A nanobody against a DUF2171 domain-containing protein

A glutamate stands between two leucines on a helical face of the DUF2171 domain-containing protein from Deinococcus sp., placing a negative charge beside a hydrophobic patch. This face and a nearby strand form the site addressed here by a 120-residue nanobody. All structures and binding effects described are computed predictions, not laboratory measurements.

Target sequence: MTNNDMGQSGMEAVDKALDQELRDAITEHLQVKDSNGEHVGTVDHMDGDRVKLTRSDSVDGQHHYLNLSDVKSADAVAVYLEKPRAELDFQTE

Starting nanobody: QVKLQQSGGGLVQPGGSLRLSCAASESPYGRYYMGWYRQAPGNQRELVATISDEGSTNYADSVKGRFTISRDNAKNTVYLQMNNLEPGDTAVYYCNLLLRSSGGIFYLYWGQGTQVTVSS

Backbone model:
Amino acid sequence: MTNNDMGQSGMEAVDKALDQELRDAITEHLQVKDSNGEHVGTVDHMDGDRVKLTRSDSVDGQHHYLNLSDVKSADAVAVYLEKPRAELDFQTE
Amino acid sequence: QVKLQQSGGGLVQPGGSLRLSCAASESPYGRYYMGWYRQAPGNQRELVATISDEGSTNYADSVKGRFTISRDNAKNTVYLQMNNLEPGDTAVYYCNLLLRSSGGIFYLYWGQGTQVTVSS
Repeated sequence: MTNNDMGQSGMEAVDKALDQELRDAITEHLQVKDSNGEHVGTVDHMDGDRVKLTRSDSVDGQHHYLNLSDVKSADAVAVYLEKPRAELDFQTE
Repeated sequence: QVKLQQSGGGLVQPGGSLRLSCAASESPYGRYYMGWYRQAPGNQRELVATISDEGSTNYADSVKGRFTISRDNAKNTVYLQMNNLEPGDTAVYYCNLLLRSSGGIFYLYWGQGTQVTVSS
């Protein structure tokens, strides 16, 4: 049981905060769609507060990153972004 | 659709204090947290503090002991009390709401940002 342990400081991975649940949900293979529903990439993994996209689904063969602040919502199928592709700030390492 | 309205902020000397406020346009329902992120020029946005729907708090190491997050449920408002401010706390502070629906969908909402400047 995990809920009964909420009172302990320094809780282990068994008791996930909602923020960690979000990060665990943004997993490899999820689609990334802009505000118009256009595919803009595929999730590789969460890298801190950024969503790292795969190289294989990238126009230039490089990993691109999006800030979590660009994310509007996420479900089991996709990460949905706040802005159209032209307004997104795709970062490189 | 939830909107987050921020207030507070401004210019303060090192060692000073400020209190930020963030009001949600409607009461969040279900599992959620509200919190604060900050972003200095040229840097990535970083987590500062969160408070859950049940009142559990979490803080970045850089602000522990100096900042306190609190909530007024009657006003759908969260506060960030910032004490003993340092020049390194200078940033735009963003209120955040993370909501998880019963269907497992995560929604993120962000406030408009509030400038905090600690001049030395």

In the starting model, the binder's Arg31 and Arg100 form salt bridges with that glutamate, Glu21, while CDR3 covers the target's Leu18 and Leu22 and pairs with the backbone of the strand. Each mutant is made from, and compared with, the best design so far, called the incumbent.

Together, R100N, F106N and L108F in CDR3 likely disfavor complex formation strongly. They remove a salt bridge to target Glu21, take a ring off target Leu22 and Ala25, and enlarge the side chain beside target Leu68. The mutant has no reliable pose, and the loss cannot be assigned to one mutation.

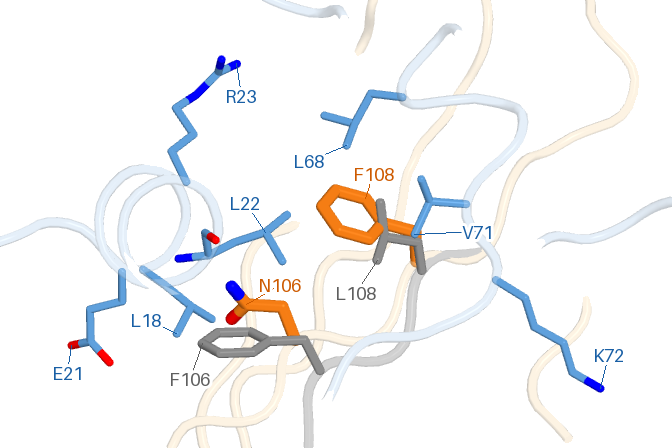
L108F and F106N near target Glu21, Leu22 and Leu68, with old side chains gray, new ones orange and target residues blue. Here and below, any dashes link polar atoms that lie close in one sampled model; the discussion ignores those that don't recur across predictions.

Consider L98P, R100G and I105V, also in CDR3. They are predicted to hurt binding badly. Binder Leu98 and Arg100 both rest on target Leu18, whereas Ile105 only grazes the strand. Proline and glycine may disturb both this packing and the loop's shape, though no dependable model emerges to show it.

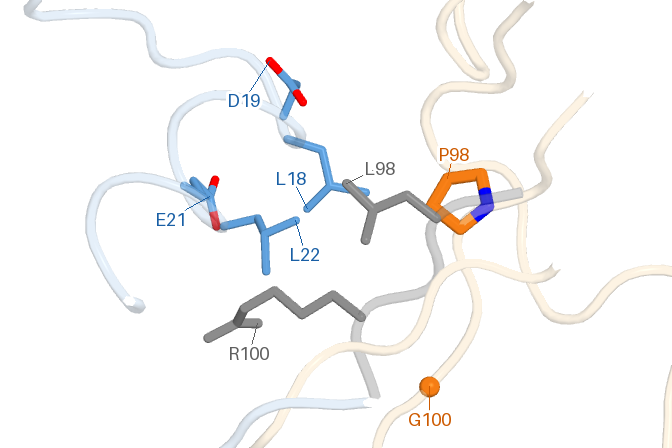
L98P and R100G beside target Leu18, Glu21 and Leu22.

Modelled with the target, the mutant bearing Y32F, Y33K and F106N is seemingly a much weaker binder. In CDR1, Tyr32 hardly meets the target, but Tyr33 lies against target Leu18 and hydrogen-bonds to Asp19. Losing that ring along with binder Phe106 plausibly explains why no clear binding mode remains.

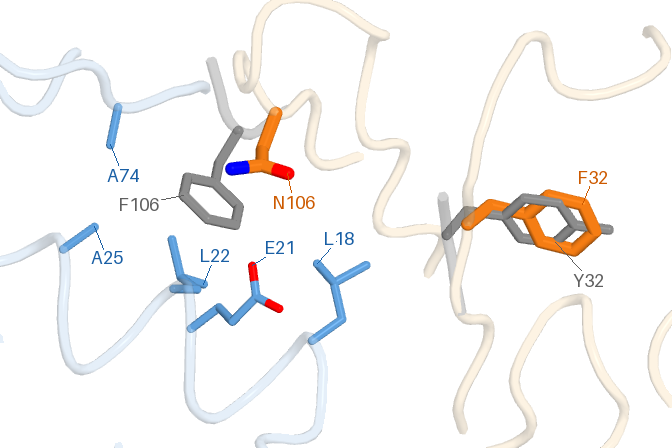
F106N and Y32F with target Leu18, Leu22 and Ala25.

R100T alone is predicted to render the binder far less potent, and its placement becomes uncertain. Arginine lays its long side chain on target Leu18 and pairs with Glu21. Threonine is both short and neutral, so the cost could lie in reach, charge or both.

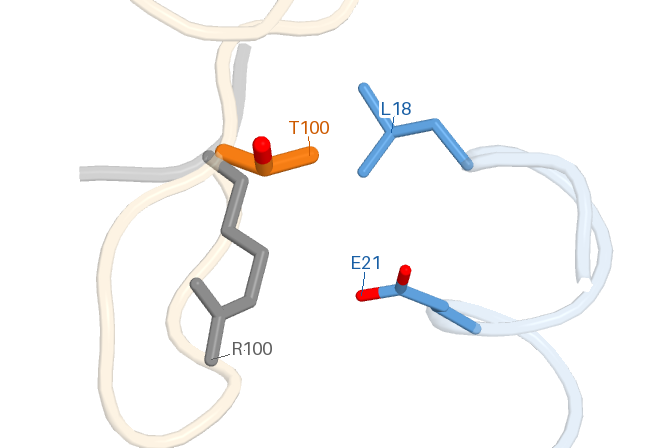
R100T beside target Leu18 and Glu21.

Carrying L108K, the nanobody is expected to bind much more weakly than the incumbent, with no settled pose. The original leucine sits against target Leu22 and Leu68 while its backbone bonds to Lys72. A positive charge is probably costly to bury among those leucines.

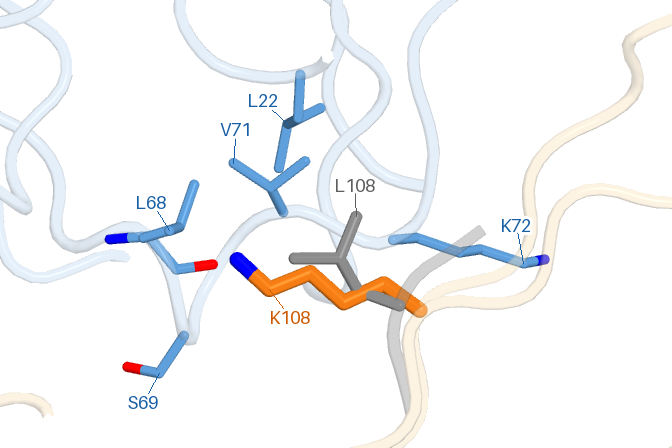
L108K among target Leu22, Leu68 and Lys72.

R31S in CDR1 is predicted to disfavor complex formation greatly. Serine cannot reproduce the arginine's salt bridge to target Glu21, and no convincing complex is found. Since binder Arg100 is still present, it apparently cannot compensate.

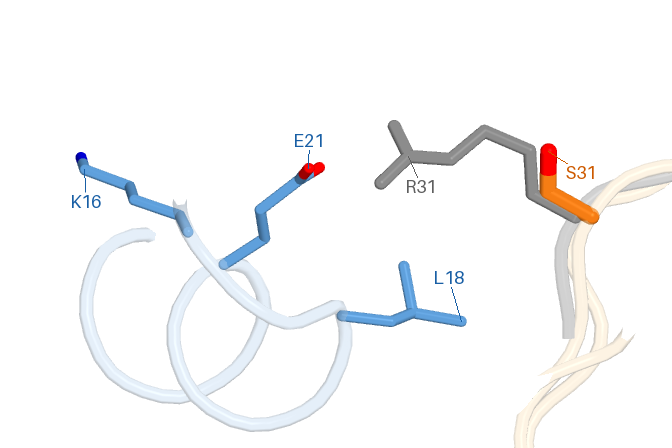
R31S near target Lys16, Leu18 and Glu21.

Take I105T in CDR3. It helps predicted binding, and the mutant becomes the incumbent. Isoleucine only brushes target Ala74 and Asp75, whereas threonine settles against Asp75. A smaller, polar side chain that keeps the branched shape probably suits this acidic neighbor better.

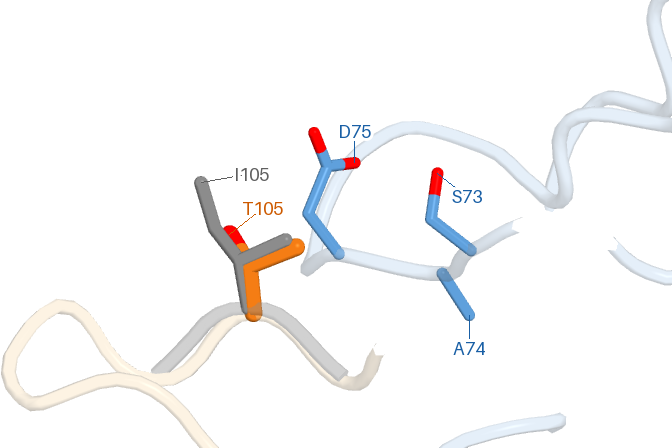
I105T beside target Ser73, Ala74 and Asp75.

The mutant with Y33G, F106P and Y107H appears, in the model, to be a far weaker binder and cannot be placed with confidence. It gives up two rings on the target's helix and alters a third at target Ser73. Proline also lacks an amide hydrogen, which may break the backbone pairing with target Ala74.

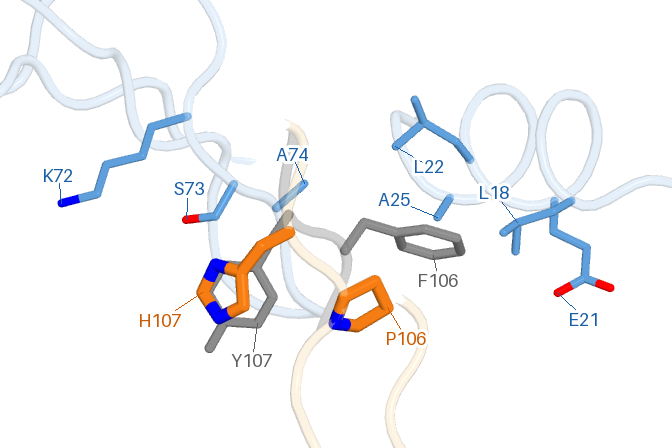
F106P and Y107H with target Leu22, Ser73 and Ala74.

S52T in CDR2 leaves the binder's predicted potency about the same. Neither serine nor threonine keeps a lasting contact with the target, so the extra methyl group seems to have nothing to engage. The incumbent stays.

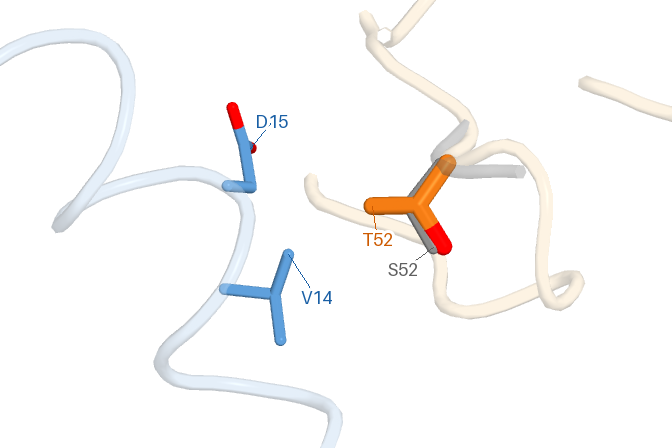
S52T with target Val14 and Asp15.

With T105H, the nanobody is computed to be a much weaker binder than the incumbent. Threonine's fit against target Asp75 is lost, and no trustworthy pose replaces it. The imidazole ring may be too bulky for this spot.

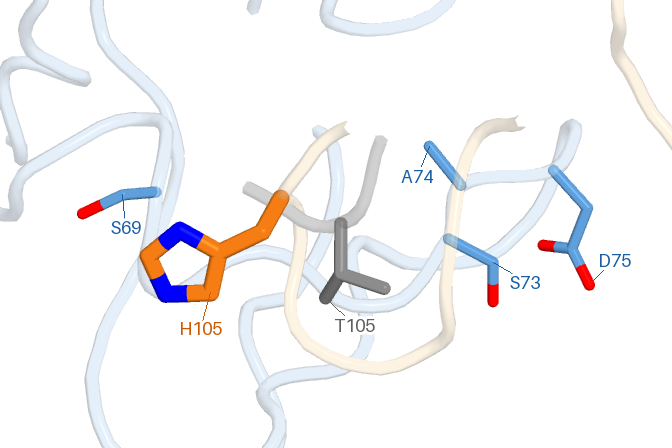
T105H near target Ser73, Ala74 and Asp75.

T105R, Y107L and L108T together likely disfavor complex formation severely. The replaced residues meet target Asp75, Ser73 and Leu22, respectively, so the segment lining the strand is altered throughout. Arginine could in principle pair with the aspartate, but no well-defined complex supports that idea.

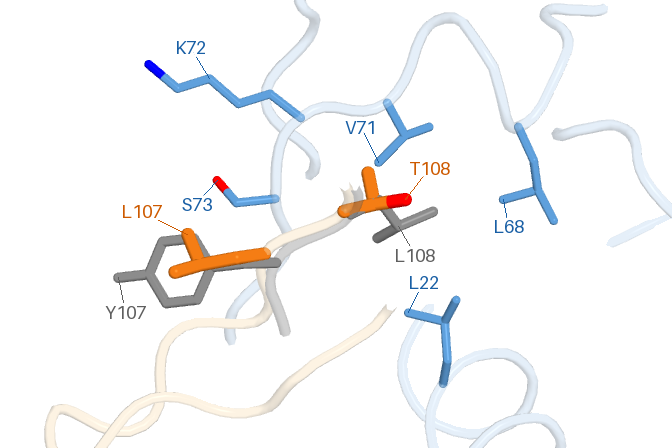
L108T and Y107L with target Leu22, Lys72 and Ser73.

Consider L98Y. It is predicted to hurt binding greatly, leaving the pose unresolved. Leucine nestles against target Leu18 and Leu22, where a longer, rigid ring with a polar tip presumably finds too little room.

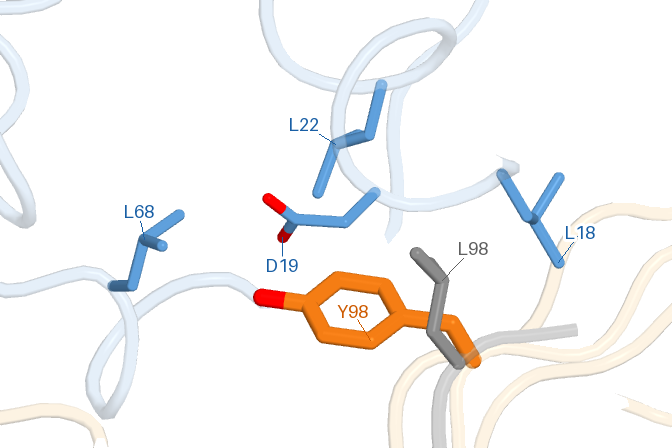
L98Y among target Leu18, Asp19 and Leu22.

The T105Q mutant, modelled in complex, is seemingly a weaker binder. The pose shifts, and glutamine merely skims target Ala74 and Asp75 where threonine sits close to the aspartate. Polarity alone thus seems insufficient, and compact shape probably matters too.

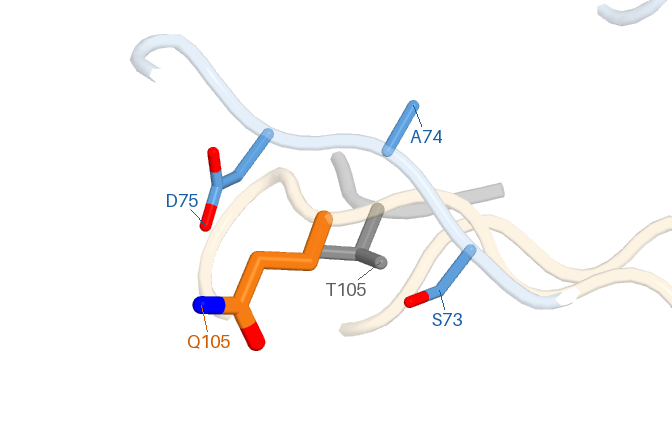
T105Q beside target Ser73, Ala74 and Asp75.

L108Q is predicted to render the binder more potent, and it joins I105T in the incumbent. Glutamine gives up leucine's contact with target Leu22 but hydrogen-bonds to the backbone of target Leu68 and Val71, keeping the main-chain bond to Lys72. Binder Trp110 gains a bond to the backbone of target Ser69, while binder Tyr33 loses its bond to target Asp19. A neutral amide, able both to donate and to accept, apparently satisfies these backbone groups as neither leucine nor lysine can.

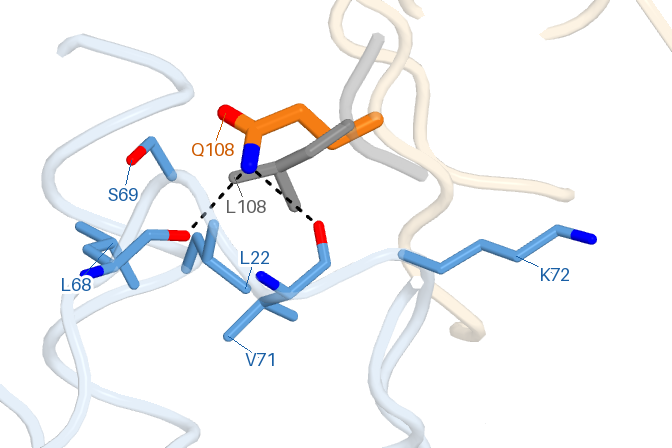
L108Q among target Leu68, Ser69, Val71 and Lys72.

Carrying G104L in CDR3, the nanobody is expected to bind far more weakly than the incumbent. Glycine has no persistent target contact and leucine only grazes target Ala74 and Asp75, so the contacts do not explain the loss. The loop may need glycine's conformational freedom.

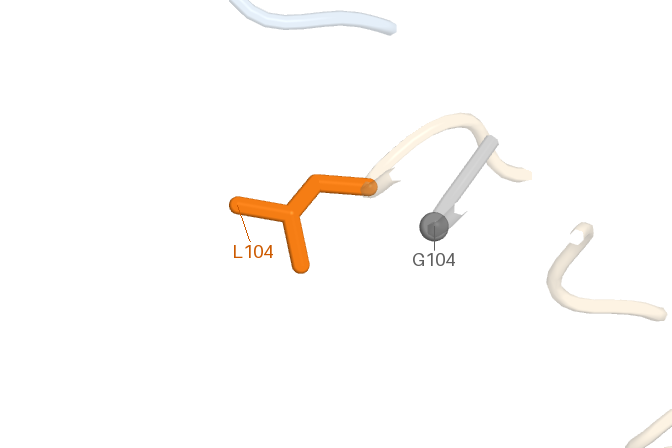
G104L in the binder.

L99Y in CDR3 likely leaves complex formation about unchanged, and it is not kept. Either side chain makes only glancing contact with target Leu18, which suggests that this position contributes little.

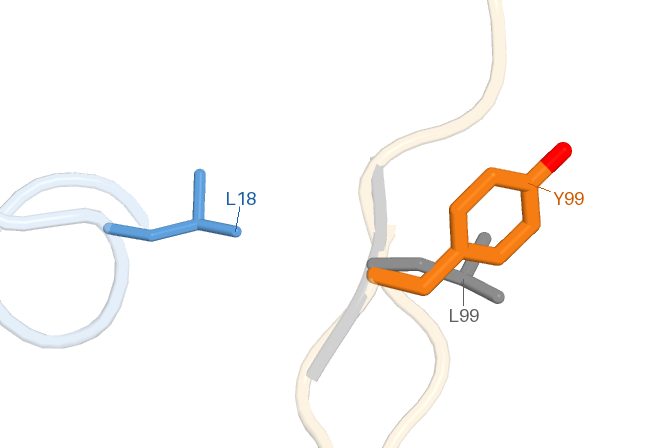
L99Y near target Leu18.

Take S52T, R100F and Y107F together. They are predicted to help binding, and all three pass into the incumbent. Binder Phe100 trades the salt bridge for packing across target Leu18, Glu21 and Leu22. Binder Phe107 keeps the contact with target Ser73, and Thr52 still has no steady partner. The pose shifts: binder Tyr33 now lies against and hydrogen-bonds to target Glu21, and framework Leu47 reaches target Val14, while binder Leu98 leaves target Leu22 and binder Phe106 leaves target Glu21. No single mutation can take the credit, but comparison with R100T suggests that position 100 needs coverage of the helix more than charge.

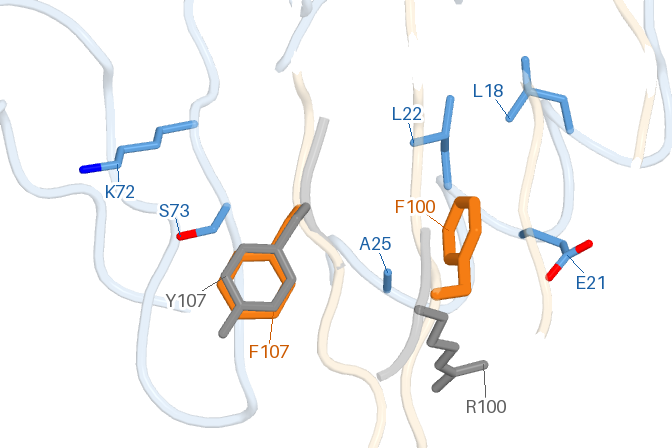
R100F and Y107F with target Leu18, Glu21, Leu22 and Ser73.

This mutant is the best design overall. It carries S52T, R100F, I105T, Y107F and L108Q, has a confidently modelled interface, and is predicted to bind far better than the starting nanobody.

Final nanobody: QVKLQQSGGGLVQPGGSLRLSCAASESPYGRYYMGWYRQAPGNQRELVATITDEGSTNYADSVKGRFTISRDNAKNTVYLQMNNLEPGDTAVYYCNLLLFSSGGTFFQYWGQGTQVTVSS

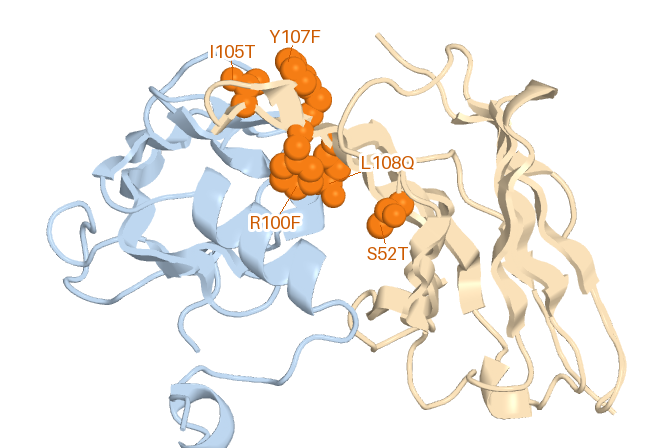
The whole final complex, with the target pale blue, the binder pale orange and side chains that differ from the start as orange spheres.

On the target's helix, the predictions favor hydrophobic cover for Leu18 and Leu22, supplied by leucine at binder position 98, a large side chain such as phenylalanine at 100, and rings at 33 and 106, although those two are changed only alongside other mutations. Target Glu21 is served by a salt bridge from binder Arg31 and a hydrogen bond from Tyr33. At the rim, binder Leu47 meets target Val14, and binder Thr50 and Asn58 meet target Asp15.

Along the strand, the predictions favor backbone pairing of binder residues 106 and 108 with target Ala74 and Lys72. The preferred binder side chains are a compact threonine at 105, an aromatic ring at 107, and a glutamine at 108 that, like Trp110, bonds to the target's backbone. The changes to avoid in the binder are shortening 31 or 100 to a small polar residue, enlarging 98 or 105, placing lysine at 108, and giving Gly104 a bulky side chain.